# Shaping a nanobody against ribosomal RNA methyltransferase H

The target is ribosomal RNA large subunit methyltransferase H from Deferribacterales. The site combines several helices with neighbouring loops and the N-terminus, offering both nonpolar surface and hydrogen-bonding groups.

Target sequence: MLLKIIMASRLKEAEIKNLADRYVKMSSGFMPVEIVEDTGRKRKDLGKGLLVGMDPKGKKFSSEEFAEWLRKRVETYGDITFYIGEAEGLPEDVRSGASEFISLSDMTLAHRISLIVLAEQIYRALTIINGHPYHK

Starting nanobody: QVQLVETGGGLVQPGGSLKLSCAASGSISSSYNVGWYRQAPGKQRELVATMFTNGLILSEDSVKGRFTISRDNAKNTVYLQMNSLKPEDTAVYYCNAFNPEDPGVQYWGQGTQVTVSS

Here is the predicted structure of the unmutated complex.
């Protein structure tokens, strides 16, 4: 069972990487979570469970809705992979292979900011599922 | 401040059963998430089963229906009942405890070896 976040590009900014890694570490107490950079050579490992594309036209959630969605999908698939594309959007093999699409905001987000938001929202969802009072 | 010790590992034939125990030296009250992980030779450590503080259980697909996590808060102990064991279940099994109020601090046992072989 694993929640994987794949970035289509390198994280060059140490502050962004460190903040995202902090949420991943906090989440890992509940279940395994990891961030992977897809440089084009190893994208074949999109995981064995559910593939989710991060897309402005994807489904939008409240925090409680996302937590319930996550709980159901973890129970059904075990493994979930979230793919964050580059400025041009999702690679075609990811778009055609993804079963679901999620939007984090009606506002346009830079992909590296989307990583932080997604990592934080995964942590928040796990605390909601657990009943922990991080979410207010 | 929490020490975890796993027991109950050993050598067992395919189709057999084992029950692992994880005794805690500190309180791992109902406010702790508890879990079992395993690491086979040459592989990364993987989640086997976890129990959230609200009682929700998540289990790895390959062990669903065969392994059951449970806890006895009065005895400060976590269990893993393993049934219908297969050679692929051969690994070192680790107990884990985590307090959601202190995210980033996890407690680990030293592990117990389970070997499934004819």
């Amino acid at each position: 069972m694993l929640l994987k976040i794949i970035m289509a590009s390198r994280l060059k900014e140490a502050e962004i990487k460190n903040l995202a890694d902090r949420y991943v570490k906090m989440s890992s107490g509940f279940m395994p979570v990891e961030i992977v950079e897809d440089t084009g050579r190893k994208r074949k490992d999109l995981g064995k469970g559910l593939l989710v594309g991060m897309d402005p036209k994807g489904k939008k959630f409240s925090s409680e809705e996302f937590a319930e969605w996550l709980r159901k999908r973890v129970e059904t698939y075990g493994d979930i992979t979230f793919y964050i594309g580059e400025a041009e959007g999702l690679p075609e093999d990811v778009r055609s292979g993804a079963s679901e699409f999620i939007s984090l905001s009606d506002m346009t987000l830079a992909h590296r900011i989307s990583l932080i938001v997604l990592a934080e929202q995964i942590y928040r969802a796990l605390t909601i599922i657990n009943g922990h009072p991080y979410h207010k | 401040q929490v020490q975890l010790v796993e027991t109950g590992g050993g050598l067992v034939q395919p189709g057999g059963s084992l029950k692992l125990s994880c005794a805690a030296s500190g309180s791992i009250s109902s406010s702790y998430n508890v879990g079992w992980y395993r690491q086979a030779p040459g592989k990364q450590r993987e989640l086997v089963a976890t129990m959230f503080t609200n009682g929700l259980i998540l289990s790895e697909d390959s062990v669903k229906g065969r392994f059951t996590i449970s806890r006895d808060n009065a005895k400060n102990t976590v269990y893993l009942q393993m049934n219908s064991l297969k050679p692929e279940d051969t690994a070192v099994y680790y107990c884990n405890a985590f307090n959601p109020e202190d995210p980033g601090v996890q407690y680990w046992g030293q592990g117990t070896q389970v070997t499934v072989s004819s």

All structures and binding effects here are computed, and none is measured. Numbering runs sequentially along each chain, without an antibody numbering scheme.

At the start, the nanobody's three variable loops meet at target F30, through N33 in CDR1, F52 in CDR2, and F98 and P100 in CDR3. CDR2 also hydrogen-bonds to target I129 and N130. Each round modifies the working design, meaning the best so far, and is compared with it.

## Round 1: L58→Q and S59→I

Together, L58→Q and S59→I in CDR2 sharply decrease predicted affinity. Binder L58 originally rests against target M1 and V74, while S59 only grazes M1. The variant cannot be placed reliably, so its contacts are unknown. Polar glutamine may suit this nonpolar patch poorly, though isoleucine could also contribute. Neither is kept.

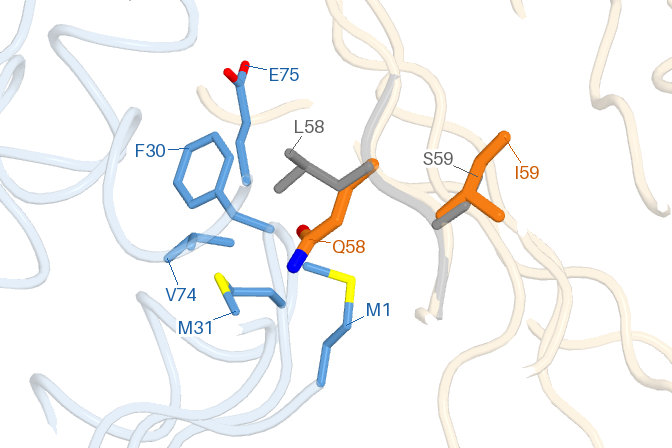
L58→Q and S59→I are overlaid on the earlier pose near target M1 and V74, with old side chains gray, new ones orange and target residues blue. Throughout, dashed lines are the polar contacts of just the one model drawn; the text follows the consensus of the predictions, so the two can differ.

## Round 2: P100→A and Q106→E

The CDR3 substitutions P100→A and Q106→E give a much poorer predicted binder and are dropped. Binder P100 lies against target F30 and H132, and binder Q106 hydrogen-bonds to target S28. Alanine offers less nonpolar surface, while glutamate adds charge and removes a hydrogen-bond donor. With no dependable model of the new complex, either could be responsible.

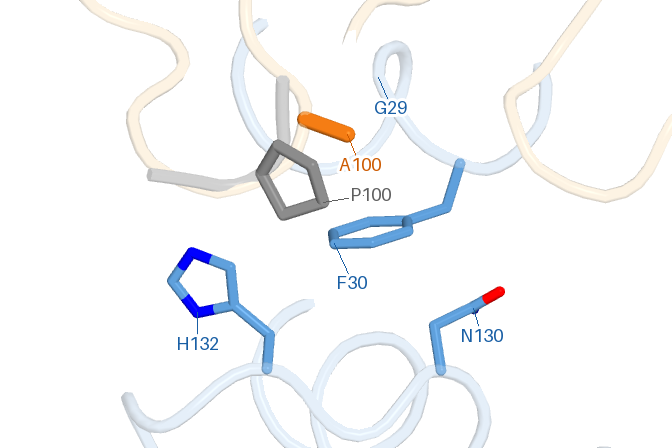
P100→A is shown beside target F30 and H132.

## Round 3: T53→L and S59→E

Combining T53→L with S59→E in CDR2 is expected to hurt greatly, so the starting design stays. Binder T53 hydrogen-bonds to target N130 through both side chain and backbone. Leucine lacks the hydroxyl, which may explain why no clear binding arrangement emerges, although the new charge near target M1 is not tested separately.

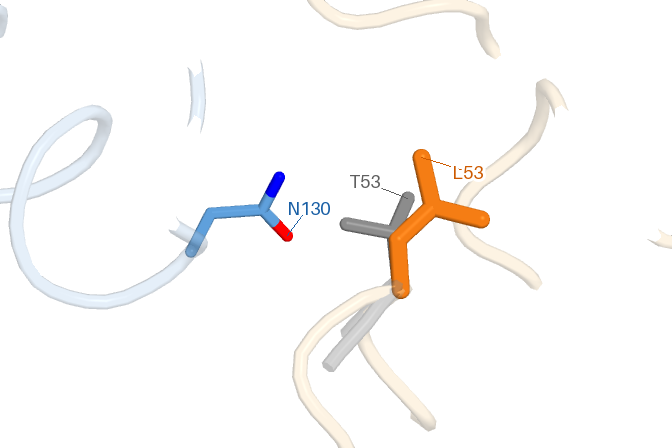
T53→L is superimposed on the earlier pose next to target N130.

## Round 4: P103→Y and G104→Y

Predicted affinity decreases steeply with P103→Y and G104→Y in CDR3. Binder P103 contacts target M26, and G104 skims target K25 and M26. Proline restricts a backbone, whereas glycine permits unusual turns, so two bulky tyrosines may reshape the loop or crowd the target helix. The variant's placement is uncertain, and it is discarded.

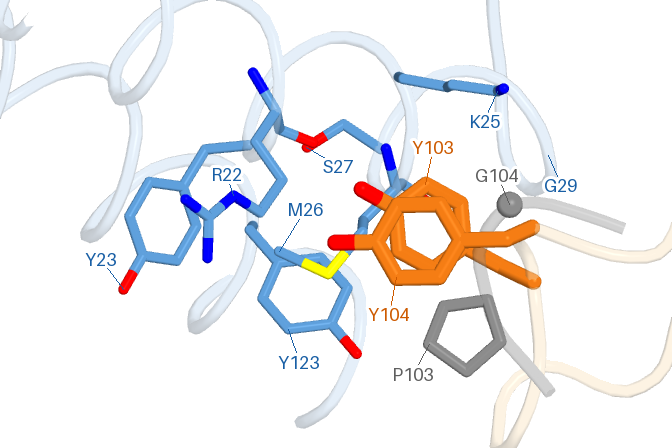
P103→Y and G104→Y are overlaid on the earlier pose near target K25, M26 and Y123.

## Round 5: T53→V and P100→A

T53→V in CDR2 with P100→A in CDR3 is expected to reduce affinity greatly. Valine preserves threonine's shape but cannot offer a hydroxyl to target N130, and alanine would cover less of target F30 and H132. No reliable complex is available to separate these possibilities. The working design is unchanged.

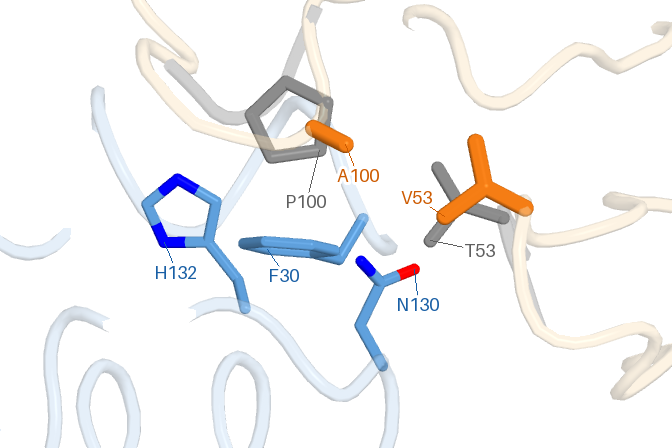
T53→V and P100→A are laid onto the earlier pose with target F30, N130 and H132.

## Round 6: N54→P and L58→G

With N54→P and L58→G in CDR2, the nanobody is a far poorer predicted binder. Proline removes the amide that hydrogen-bonds to the backbone of target I129, and glycine removes the side chain facing target M1 and V74. Both could also disturb the binder's backbone. The new interface remains unresolved, and the pair is set aside.

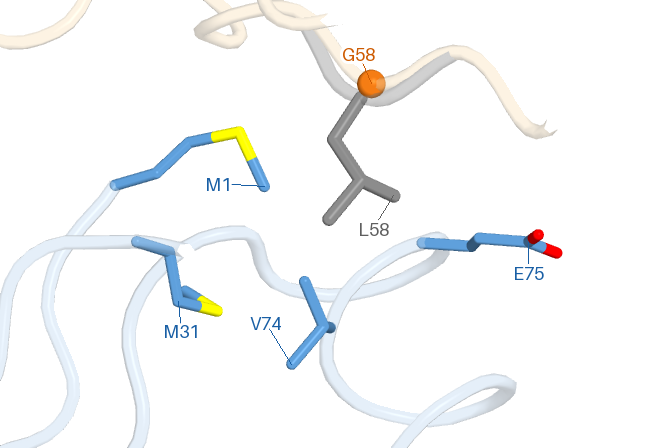
L58→G is overlaid on the earlier pose near target M1, V74 and E75.

## Round 7: F98→Y and P103→A

A large decrease in predicted affinity follows F98→Y and P103→A in CDR3. Binder F98 sits against target G29 and F30, where an added hydroxyl might be hard to accommodate. Alanine at 103 may lose contact with target M26 or loosen the loop. Both ideas are tentative because the variant has no trustworthy placement, and neither substitution is retained.

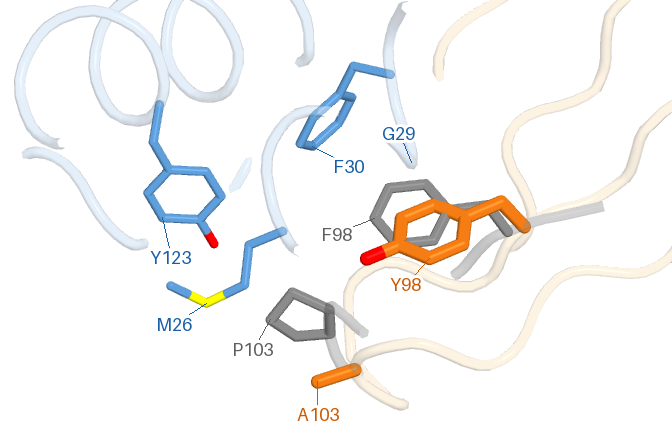
F98→Y and P103→A appear with target M26, G29 and F30.

## Round 8: N33→P and P100→G

N33→P in CDR1 and P100→G in CDR3 are together expected to hurt severely. Both original residues touch target F30, and N33 also hydrogen-bonds to target N130. Proline may distort CDR1, while glycine leaves no side chain to cover F30. The model settles on no convincing complex, so the starting design continues.

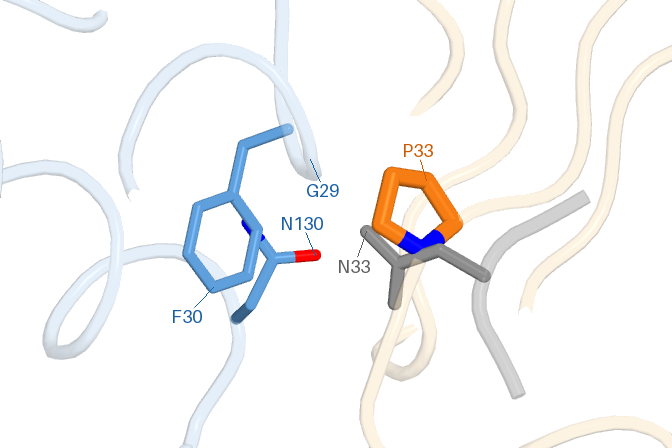
N33→P is shown near target G29, F30 and N130.

## Round 9: F52→W and S59→A

With F52→W and S59→A in CDR2, predicted affinity increases greatly. Tryptophan preserves phenylalanine's contacts with target F30, I129 and N130 and adds a hydrogen bond to the F30 backbone. Its ring NH allows this, supplying a donor within a broad aromatic surface. Binder A59, like serine before it, only brushes target M1.

Elsewhere, binder N33 loses contact with target F30, binder T53 loses its backbone hydrogen bond to target N130, and binder K64 loses its bond to target E75. The contacts suggest that W52 drives the gain, but it is not tested alone. Both substitutions enter the working design.

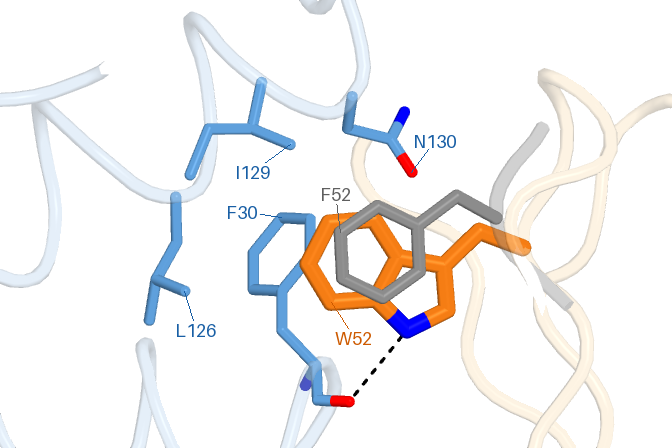
F52→W is shown among target F30, L126, I129 and N130.

## Round 10: E101→F and Q106→N

The CDR3 pair E101→F and Q106→N is expected to reduce affinity sharply and is not adopted. Binder E101 lies at the fringe of target H132 and P133, where phenylalanine might remain exposed. Asparagine is shorter than glutamine and may fail to reach target S28. The variant's position is too uncertain to check either idea.

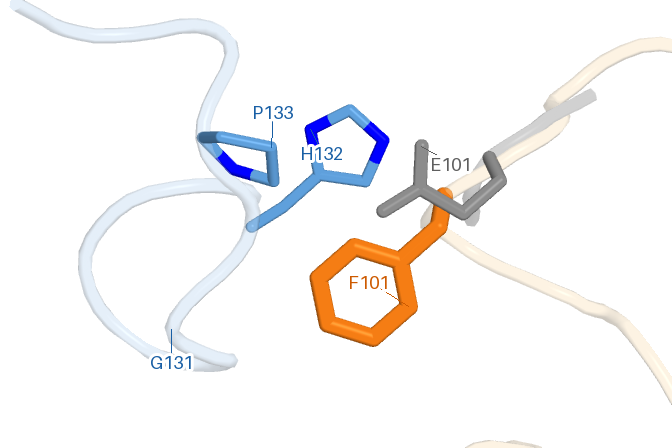
E101→F appears beside target H132 and P133.

## Round 11: N54→H and F98→A

N54→H in CDR2 and F98→A in CDR3 make a much poorer predicted binder. Histidine loses the hydrogen bond to the target I129 backbone and scarcely reaches N130. Alanine keeps contact with target G29 but gives up F30, which binder P100 also ceases to touch.

Binder N33 gains a hydrogen bond to the target G29 backbone, and framework Y37 meets target P32, but these apparently do not compensate. The loss cannot be assigned to either substitution alone, and the round 9 design stays.

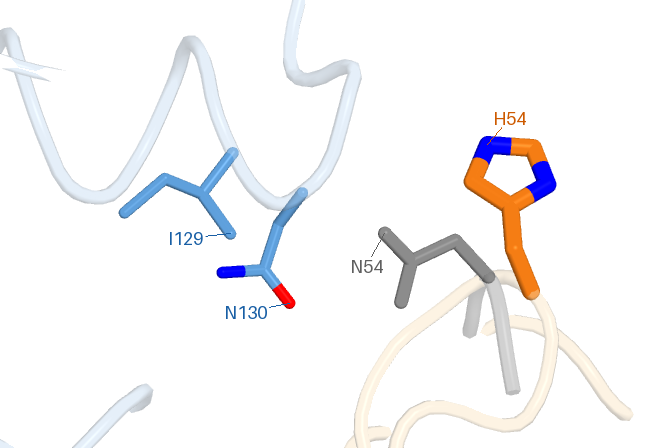
N54→H is shown with target I129 and N130.

## Round 12: N33→V and E101→D

N33→V in CDR1 with E101→D in CDR3 is expected to enhance affinity. Valine trades a hydrogen bond to target N130 for nonpolar contact with F30. Aspartate hydrogen-bonds to target H132, which the longer glutamate only grazed.

Binder W52 also reaches target M31, and binder T53 regains hydrogen bonding to target N130, although N54 no longer rests against that residue. Better coverage of F30 and better polar geometry may both contribute. The pair is carried forward.

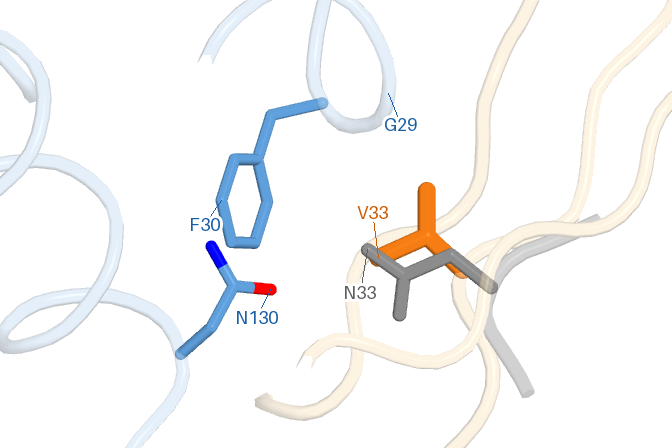
N33→V is shown near target G29, F30 and N130.

## Round 13: W52→Y and T53→S

Predicted affinity drops steeply with W52→Y and T53→S in CDR2. Binder W52 now spans target F30, M31, L126, I129 and N130. Tyrosine is smaller and places its donor differently, while serine retains threonine's hydroxyl but lacks the methyl group that may steady it against N130. These conservative changes yield no dependable complex and are rejected.

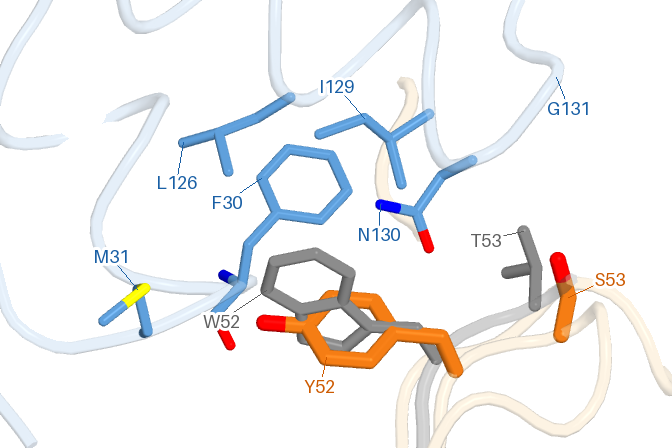
W52→Y and T53→S are overlaid on the earlier pose near target F30, M31, I129 and N130.

## Round 14: L58→T and F98→L

Pairing L58→T in CDR2 with F98→L in CDR3 is expected to hurt greatly. Binder L58 now touches target M1, V74 and E75, a patch that the shorter, more polar threonine may cover poorly. Leucine at 98 puts a branched side chain in place of a flat ring beside target G29 and F30. The new contacts cannot be established, and the round 12 design remains.

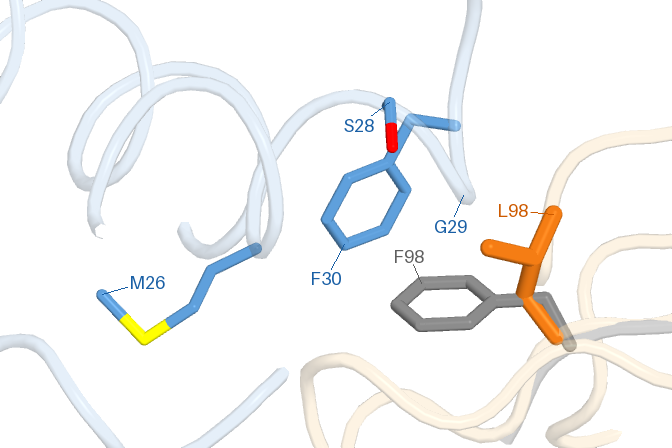
F98→L is laid onto the earlier pose beside target G29 and F30.

## Round 15: D101→F and P103→A

D101→F and P103→A in CDR3 give a poorer predicted binder. Phenylalanine lies against target H132 in place of a hydrogen bond, and alanine loses proline's contacts with target M26 and Y123. Binder N54 and Q106 also lose hydrogen bonds to the target backbone, and L58 leaves target E75, suggesting a shift across the interface. Neither substitution is kept.

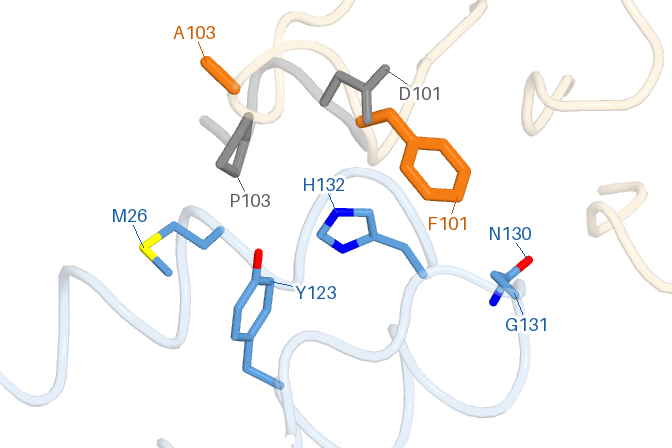
D101→F and P103→A appear with target M26, Y123 and H132.

## Round 16: D101→E and P103→R

At the same positions, D101→E and P103→R greatly decrease predicted affinity. Glutamate still touches target H132 and bonds to it through the binder backbone, but arginine leaves target M26 and only skims Y123 and H132. Binder L58 again loses target E75, and Q106 its bond to the target S28 backbone. This repetition suggests that compact, rigid P103 helps seat the binder. The working design stands.

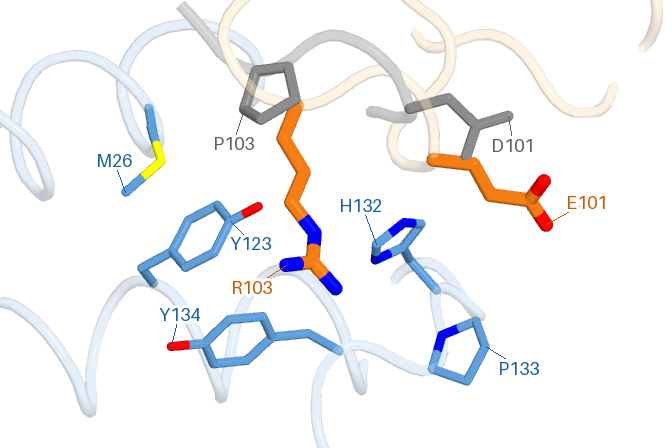
D101→E and P103→R are shown near target M26, Y123 and H132.

## Round 17: L58→R and P103→F

The variant carrying L58→R in CDR2 and P103→F in CDR3 is a far poorer predicted binder. Arginine would bring charge to target M1 and V74, while phenylalanine may be too bulky beside target M26 and Y123. These remain inferences because the binder cannot be positioned with confidence. Both are dropped.

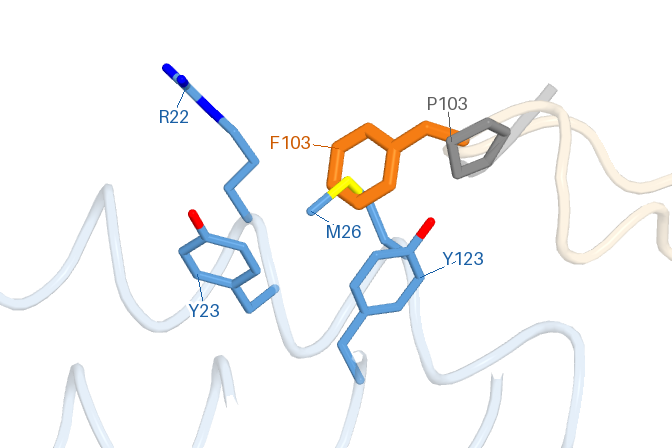
P103→F is superimposed on the earlier pose near target M26 and Y123.

## Round 18: F98→S and P100→I

Predicted affinity increases with F98→S and P100→I in CDR3, and both are kept. Isoleucine preserves the contacts with target F30 and H132, including the hydrogen bond from the binder backbone. Serine touches target G29 but not F30. Framework Y37 gains contact with target P32, while binder D101 loses its bond to H132.

The Y37 contact also appears in round 11, so a small residue at 98 may let the framework approach. Isoleucine may supply bulk that alanine and glycine lack at 100. The contacts alone do not fully explain the gain.

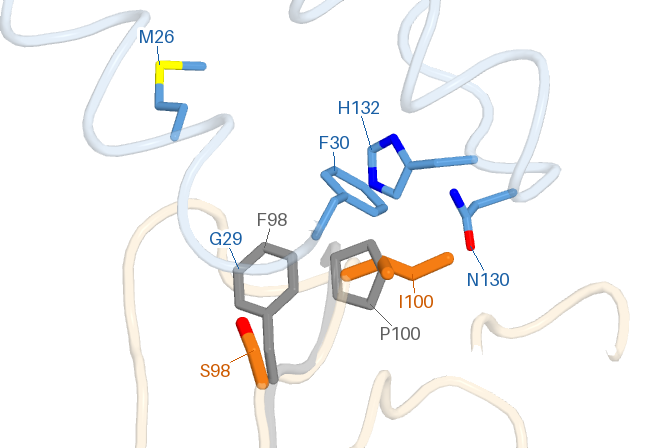
F98→S and P100→I are shown with target G29, F30 and H132.

## What this target wants from a binder

The best design overall comes from round 18 and carries N33→V, F52→W, S59→A, F98→S, P100→I and E101→D. It is a much better predicted binder than the start, with a confidently modelled interface.

Final sequence: QVQLVETGGGLVQPGGSLKLSCAASGSISSSYVVGWYRQAPGKQRELVATMWTNGLILAEDSVKGRFTISRDNAKNTVYLQMNSLKPEDTAVYYCNASNIDDPGVQYWGQGTQVTVSS

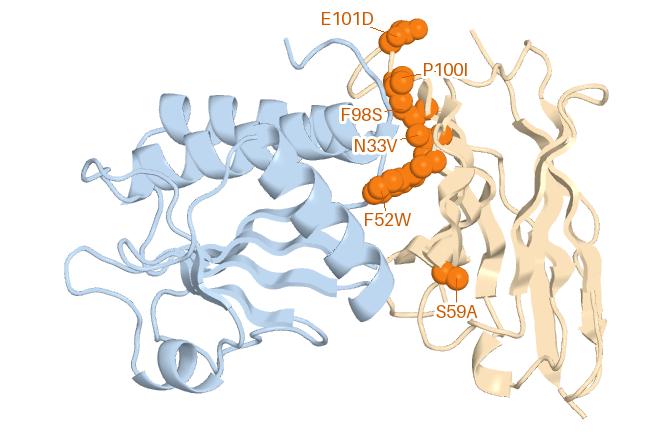
The final complex shows the target in pale blue and the binder in pale orange, with substituted side chains as orange spheres.

The predictions favor surrounding target F30 with nonpolar side chains: valine at binder position 33, isoleucine at 100 and tryptophan at 52, which also bonds to the F30 backbone. Beside this core, they favor short polar residues, with binder T53 bonding to target N130 and binder N54 to the target I129 backbone.

Further out, the favored design places nonpolar L58 against target M1 and V74, compact P103 against target M26 and Y123, and the Q106 amide at target S28. Framework Y37 and L47 cover target P32, and framework E60 forms a salt bridge with target K48, despite lying near the like-charged target D79. A small residue at binder position 98 is favored in combination with I100, while A59 and D101 have no separately demonstrated benefit.

The predictions argue against replacing binder T53, N54, L58, P103 or Q106, and against shrinking position 100 to alanine or glycine. Because every substitution comes paired, these cautions are firmest where different pairs agree, as at 53, 58 and 103.